The starting design is a nanobody against a bacterial phosphoribulokinase/uridine kinase domain-containing protein. Every structure and outcome here is computed, and none comes from an experiment.

Target sequence: MKVNVLAISGISGAGKTTLAKALAKQLKATCLHLDEFDETSTAPEDYLRWYEEGENYAQWDYATLAQTLQTLKTGEIVIHPASKSLLKPTRYIIFDAPLGYLHQQTGKFIDTCIHLELPLDVSLARRTIRDFKQNGKSKEELLAELDFYLHYSRKLFCDKNLKESADLIIDGLFDTALQVQTINDYLGLSR

Starting nanobody: EVQLLESGGGEVQPGGSLRLSCAASGFTIDYNYMSWYRQAPGKQREWVSTIFLDGSTDYAESVKGRFTISRDNAKNTLYLQMSSLRAEDTAVYYCATYLFTWKSTSPTAKEYWGQGTLVTVKP

The predicted pose of the binder on its target:
């Protein structure tokens, strides 16, 4: 049976993790999240500099994740390098993949990429409210973060390239059940 | 490696002045807001002042008019000029910033602090 990697891309706060977990549960699929591999990987520490220098996606080096994806696609069981959980080569692998196809090291294993679109103003509002209410950030910390956003980081949240490269675009404002149904229809799995 | 190193603390008489410095390394301060905080013995750490990216400044009410925050981007150094010092200003002073770091394309703001410099205003 061919192992199909179904990736979900989107900006921070778009709801990728929630959608990935729901889809994996429904499809009885192994679920991988790119950020679970952070401790064995490298990434630019100064993203503004990375952006200004030409957006070289090879500066994200997620070799352990790439090997995990490769092994699963050959039909073999893998021990997750970080969590130590058992990863089974299910018919679908749900891959929470913020970089989608743009990061070739991991993106070359993706068979279908679904982009979860969320307007930047909604994303910013959701993060700000969450950080104040749930993560304990002070008013001063939030103002500093918004100041940085307005002057520098807003452009880094633009998802144009992710959206243009994706196979399917899903509205991040829909509830998770409707998002899952839309994906199932696209894949020809519902009826 | 991101580091913040405060200096310039010491003992001073009431009404005196001190200038604190915070040397930054591992990042450039011109892309980031910078703040001063202080913690008096037995008290919670409190915000003192912030300089924003456009150069505008804000101050805690207790220090307004007496303290001035500034930065020198060429030296990558943050300053706090303190004047008209009072006994209540006695504290360990810390500089702090938030840096956007990118793990997995999810930008996160990570908080960085210096080790602090002690300011003592004699009674």

Numbering runs sequentially along each chain, with no antibody scheme. The nanobody lies along an acidic target helix, with its Trp47 on Glu140, Tyr98 on Glu141, Tyr33 on Ala144, Phe52 and Leu53 on Asp147, Phe100 on Phe148 and Tyr31 on Tyr152. CDR3 reaches further, to target Asp35, Asp38, Tyr47, Leu99 and Phe157. Each mutant is made from, and compared with, the best design so far, called the template.

## Mutant 1: Y98K

Y98K, in CDR3, is expected to hurt. The binder's tyrosine rests against target Glu141, and although lysine could in principle pair with that acid, the mutant has no reliable pose. Opposite charge apparently does not make up for the ring.

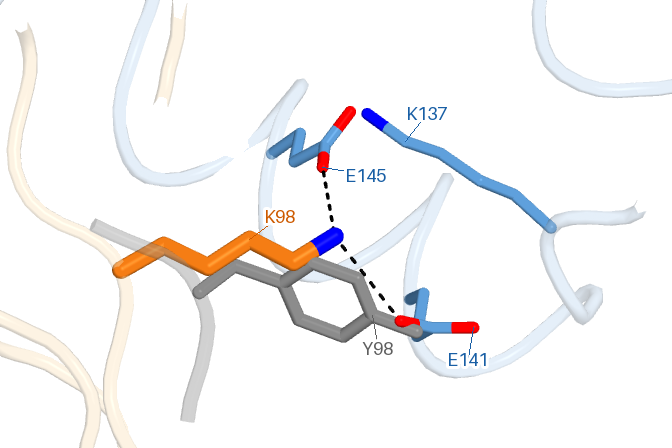
Y98K, with the old side chain in gray, the new one in orange and target Lys137, Glu141 and Glu145 in blue. Here and below, any dashes link polar atoms that lie close in one sampled model; a bond that most other predictions lack is treated as absent in the text.

## Mutant 2: S104E

The CDR3 mutation S104E comes out behind in the prediction. Binder Ser104 sits against target Asp35, so a glutamate there may be repelled, though the mutant's placement is too uncertain to show this.

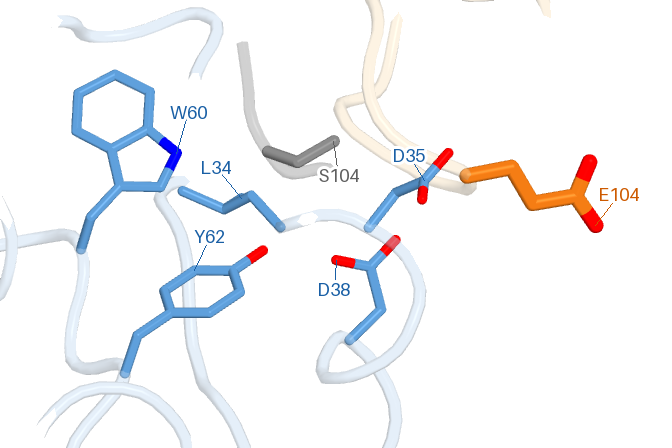
S104E laid onto the template's pose, near target Asp35, Asp38 and Tyr62.

## Mutant 3: Y31K

Y31K, in CDR1, is expected to help and is carried forward. Lysine lies against target Tyr152 as the tyrosine did, while binder Lys103 leaves target Asp38. A positive charge may suit this acidic surface, but no new contact explains the gain.

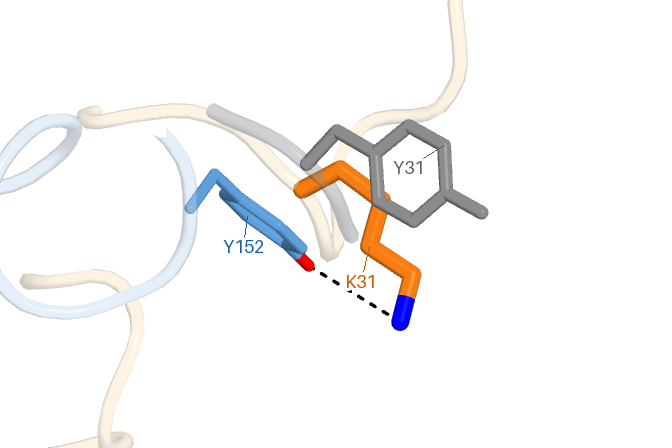
Y31K beside target Tyr152, with the old binder laid onto the new pose.

## Mutant 4: F100P

With F100P in CDR3, the design falls far behind in the prediction. The template's Phe100 covers target Ala144, Glu145 and Phe148, whereas the mutant cannot be placed with confidence. Proline removes the aromatic ring and restricts the backbone, which this template seems unable to accommodate.

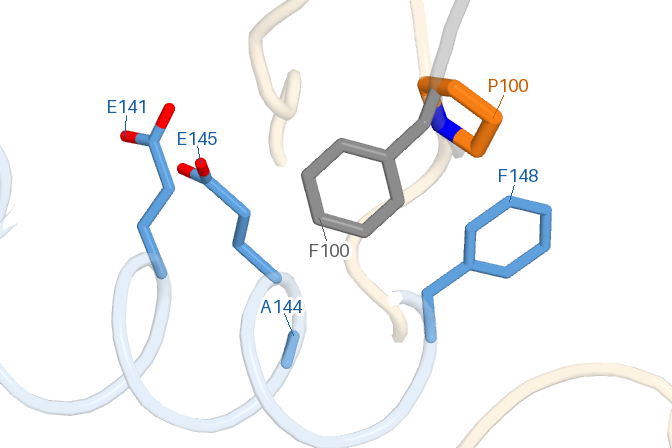
F100P laid onto the template's pose, by target Ala144, Glu145 and Phe148.

## Mutant 5: Y33F and L53I

Together, Y33F in CDR1 and L53I in CDR2 come out ahead in the prediction, and both join the template. Binder Phe33 keeps the tyrosine's contacts with target Leu143 and Ala144 and adds Asp147. Binder Ile53, like the leucine, makes a backbone hydrogen bond to target Asp147 and touches His151 and Tyr152. The binder's Lys103 also returns to target Asp38. A ring without a hydroxyl may better suit the nonpolar patch, but neither mutation can be credited alone.

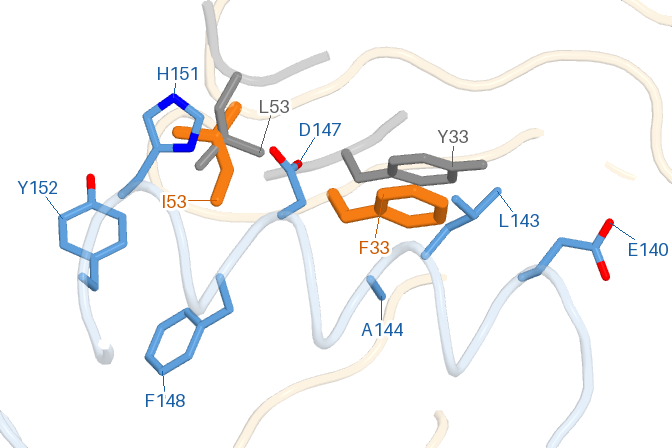
Y33F and L53I with target Leu143, Ala144, Asp147, His151 and Tyr152.

## Mutant 6: Y98R

Y98R is expected to hurt badly. In this template, Tyr98 of CDR3 spans target Glu140, Glu141 and Ala144, and with arginine no dependable pose emerges. Both basic replacements fare poorly, suggesting that the ring's packing matters more here than charge.

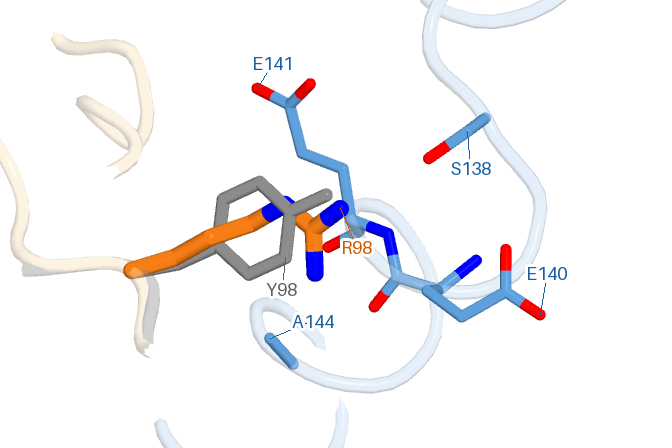
Y98R laid onto the template's pose, near target Glu140, Glu141 and Ala144.

## Mutant 7: I53T and S104M

Pairing I53T in CDR2 with S104M in CDR3 leaves the prediction about level, so the template stays. Binder Thr53 keeps the backbone hydrogen bond to target Asp147 and adds another bond to it, and binder Lys31 gains a backbone bond to target Tyr152. Methionine gives up the serine's hydrogen bonds to target Asp38 and Tyr62 and nestles among Leu34, Trp60, Tyr62 and Leu99. These gains and losses may cancel.

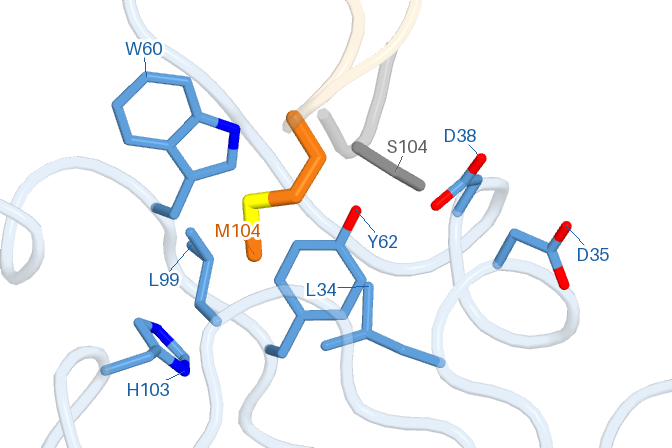
S104M among target Leu34, Asp38, Trp60, Tyr62 and Leu99.

## Mutant 8: W102P

W102P, in CDR3, is expected to make little difference and is not kept. Tryptophan touches target Tyr47, Ser153, Leu156 and Phe157, while proline reaches only Pro44 and Tyr47. The large ring thus seems dispensable in this template.

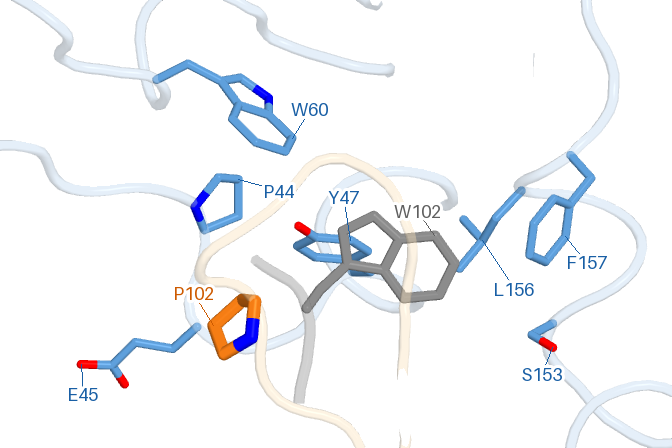
W102P with target Pro44, Tyr47, Leu156 and Phe157.

## Mutant 9: F33G

The prediction is roughly unchanged by F33G in CDR1, and the template keeps Phe33. Its ring covers target Leu143, Ala144 and Asp147, whereas glycine only grazes Asp147. The contacts do not explain why this loss costs so little.

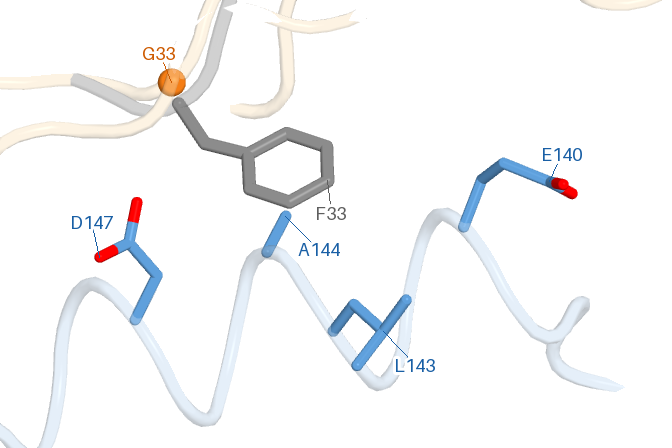
F33G facing target Leu143, Ala144 and Asp147.

## Mutant 10: F52V and P107A

F52V in CDR2 and P107A in CDR3 are jointly expected to hurt. Valine still meets target Asp147, but alanine loses the proline's contact with target Phe157 and merely brushes Lys137 and Glu145. Binder Lys103 and Ser104 both let go of target Asp38. A looser CDR3 could be responsible, as could the smaller side chain at position 52.

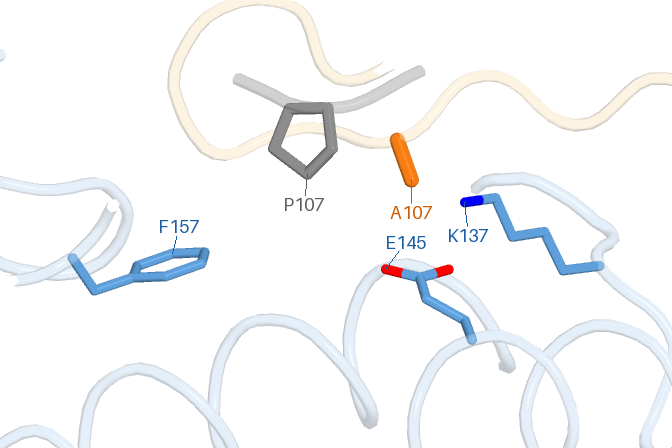
P107A with target Lys137, Glu145 and Phe157.

## Mutant 11: S104P

S104P comes out about even in the prediction and is not carried forward. This CDR3 serine touches target Asp35 and hydrogen-bonds to Asp38 and Tyr62, while proline leans on target Trp60 and Leu99. As with methionine, nonpolar packing seems able to stand in for the polar contacts.

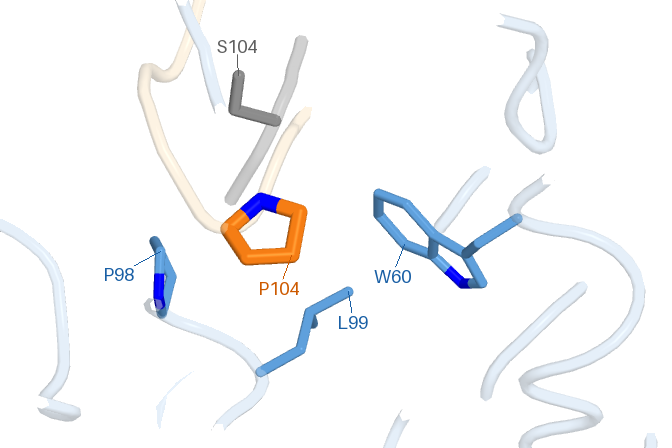
S104P near target Trp60, Pro98 and Leu99, with the old binder laid onto the new pose.

## Mutant 12: F100P

F100P, now made alongside Phe33 and Ile53, comes out far ahead in the prediction and becomes the template. The pose shifts, and where Phe100 covered target Ala144, Glu145 and Phe148, proline sits against target Tyr47 and Phe148. Binder Trp102 leaves target Leu156, reaches Ala43 and hydrogen-bonds to the backbone of Pro44. Binder Lys31 trades its packing against target Tyr152 for a backbone hydrogen bond, and binder Lys103 loses target Asp38.

Proline may hold CDR3 in a shape that fits these aromatic residues. The same mutation falls far behind in mutant 4, which lacks only Y33F and L53I, so its effect appears to depend on one or both of them.

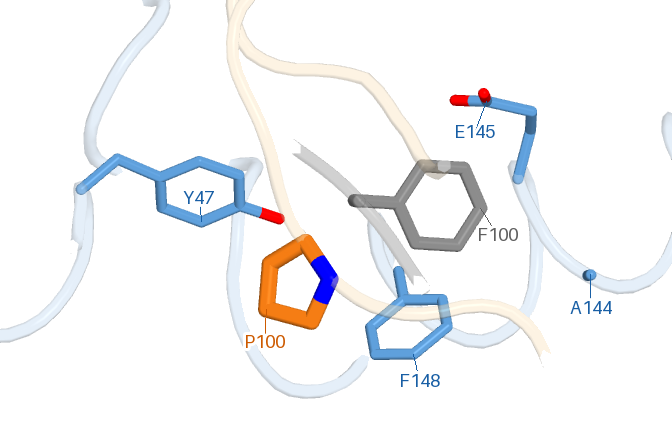
F100P with target Tyr47, Ala144, Glu145 and Phe148.

## Mutant 13: F33N

F33N, in CDR1, is expected to hurt greatly. Phenylalanine lies over target Leu143, Ala144 and Asp147, and the asparagine mutant has no trustworthy pose. Since glycine is tolerated in the previous template, lost bulk alone is an incomplete explanation. A polar amide may suit this patch poorly, or the shifted pose may rely more on the ring.

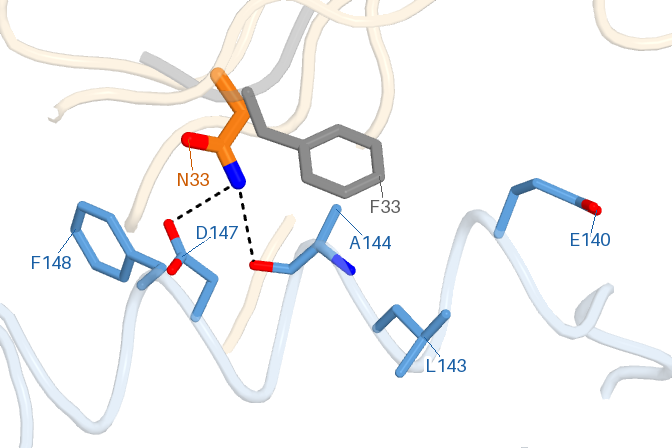
F33N opposite target Leu143, Ala144 and Asp147.

## Mutant 14: F33E and P100A

Combining F33E in CDR1 with P100A in CDR3 puts the design far behind in the prediction. No convincing pose is found. Glutamate would bring a negative charge near target Asp147, and alanine could loosen the loop where proline meets target Tyr47 and Phe148. The two effects cannot be separated.

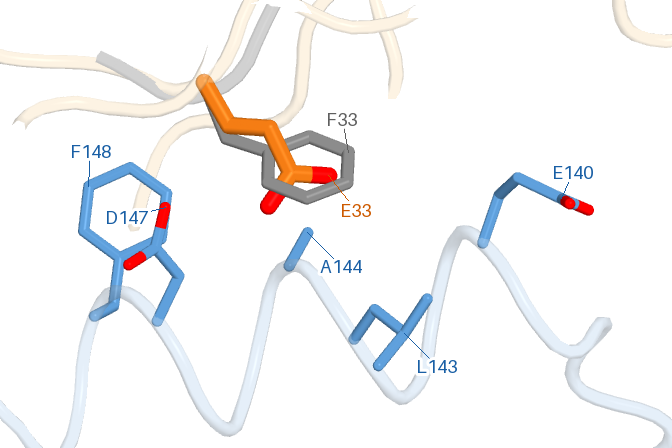
F33E laid onto the template's pose, near target Glu140, Ala144 and Asp147.

## Mutant 15: K31Y and P100M

K31Y in CDR1 with P100M in CDR3 is expected to hurt severely. Tyrosine rests on target Tyr152 without the backbone hydrogen bond made by binder Lys31. Methionine leaves target Tyr47 for Ala144, Glu145 and Phe148, the residues phenylalanine covered. Binder Trp102 finds other contacts but loses its bond to target Pro44, and binder Ile53 parts from target Phe148. The pair seems to undo much of the arrangement that came with proline.

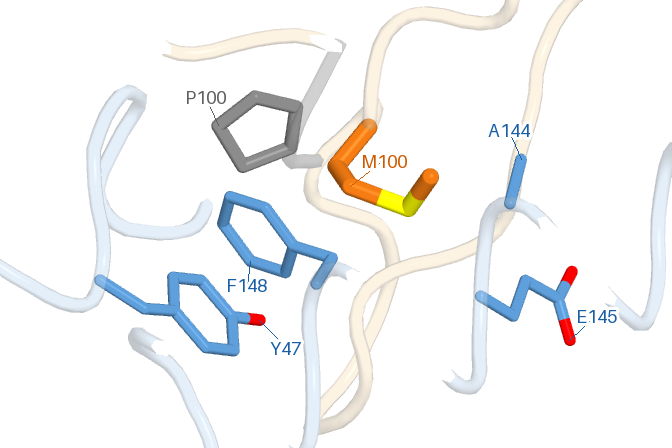
P100M with target Tyr47, Ala144, Glu145 and Phe148.

## Mutant 16: F52S and L99W

The mutant carrying F52S in CDR2 and L99W in CDR3 lands far behind in the prediction. Serine hardly reaches target Asp147, on which the phenylalanine rested. Binder Leu99 only skims target Phe148, and tryptophan finds no lasting contact. Binder Pro100 also loses target Tyr47, and binder Trp102 its bond to target Pro44. Either mutation could be disturbing the fit.

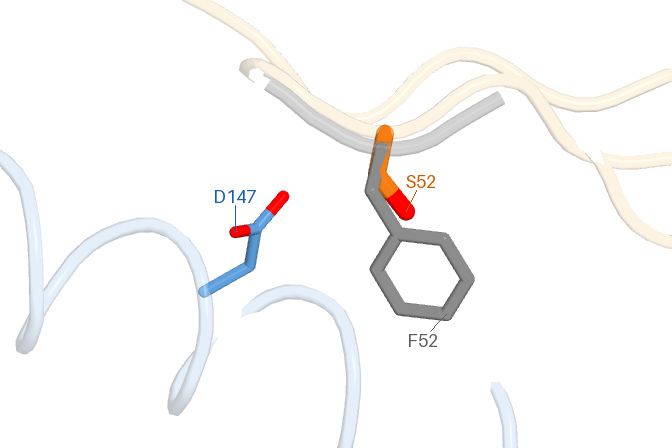
F52S beside target Asp147.

## The best design and what the predictions favor

Mutant 12 is the best design overall. It carries Y31K, Y33F, L53I and F100P, has a confidently modelled interface and comes out far ahead of the start in the prediction.

Its sequence: EVQLLESGGGEVQPGGSLRLSCAASGFTIDKNFMSWYRQAPGKQREWVSTIFIDGSTDYAESVKGRFTISRDNAKNTLYLQMSSLRAEDTAVYYCATYLPTWKSTSPTAKEYWGQGTLVTVKP

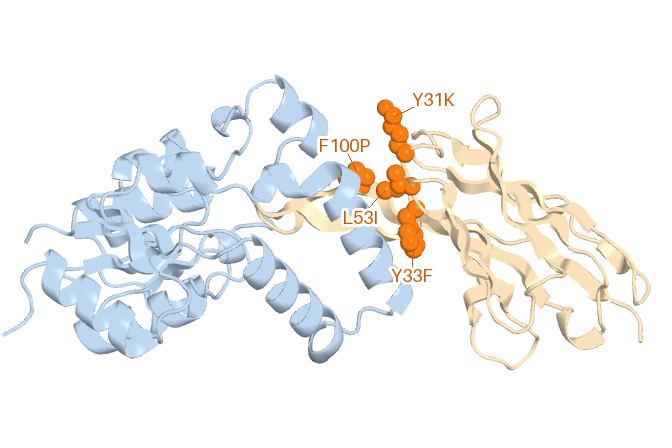
The whole final complex, with the target in pale blue, the binder in pale orange and side chains that differ from the start as orange spheres.

Along the target's acidic helix, the predictions favor aromatic and nonpolar packing: binder Tyr98 on Glu141 and Ala144, Phe33 on Leu143 and Ala144, and Phe52 and Ile53 on Asp147. The evidence for positions 52 and 53 comes only from paired mutations. Beside target Tyr152, lysine is preferred to tyrosine at binder position 31.

In CDR3, they favor proline at 100, against target Tyr47 and Phe148, once Phe33 and Ile53 are present. Binder Trp102 then bonds to target Pro44, and binder Pro107 lies on target Tyr47, Leu156 and Phe157. Position 104 accepts serine or a nonpolar residue, although this tolerance, like that for Gly33 and Pro102, is tested only before the pose shifts.

The predictions argue against basic residues at 98, glutamate at 104 and asparagine at 33. Less certainly, they also disfavor an acid at 33, smaller side chains at 52 and replacing the prolines at 100 and 107.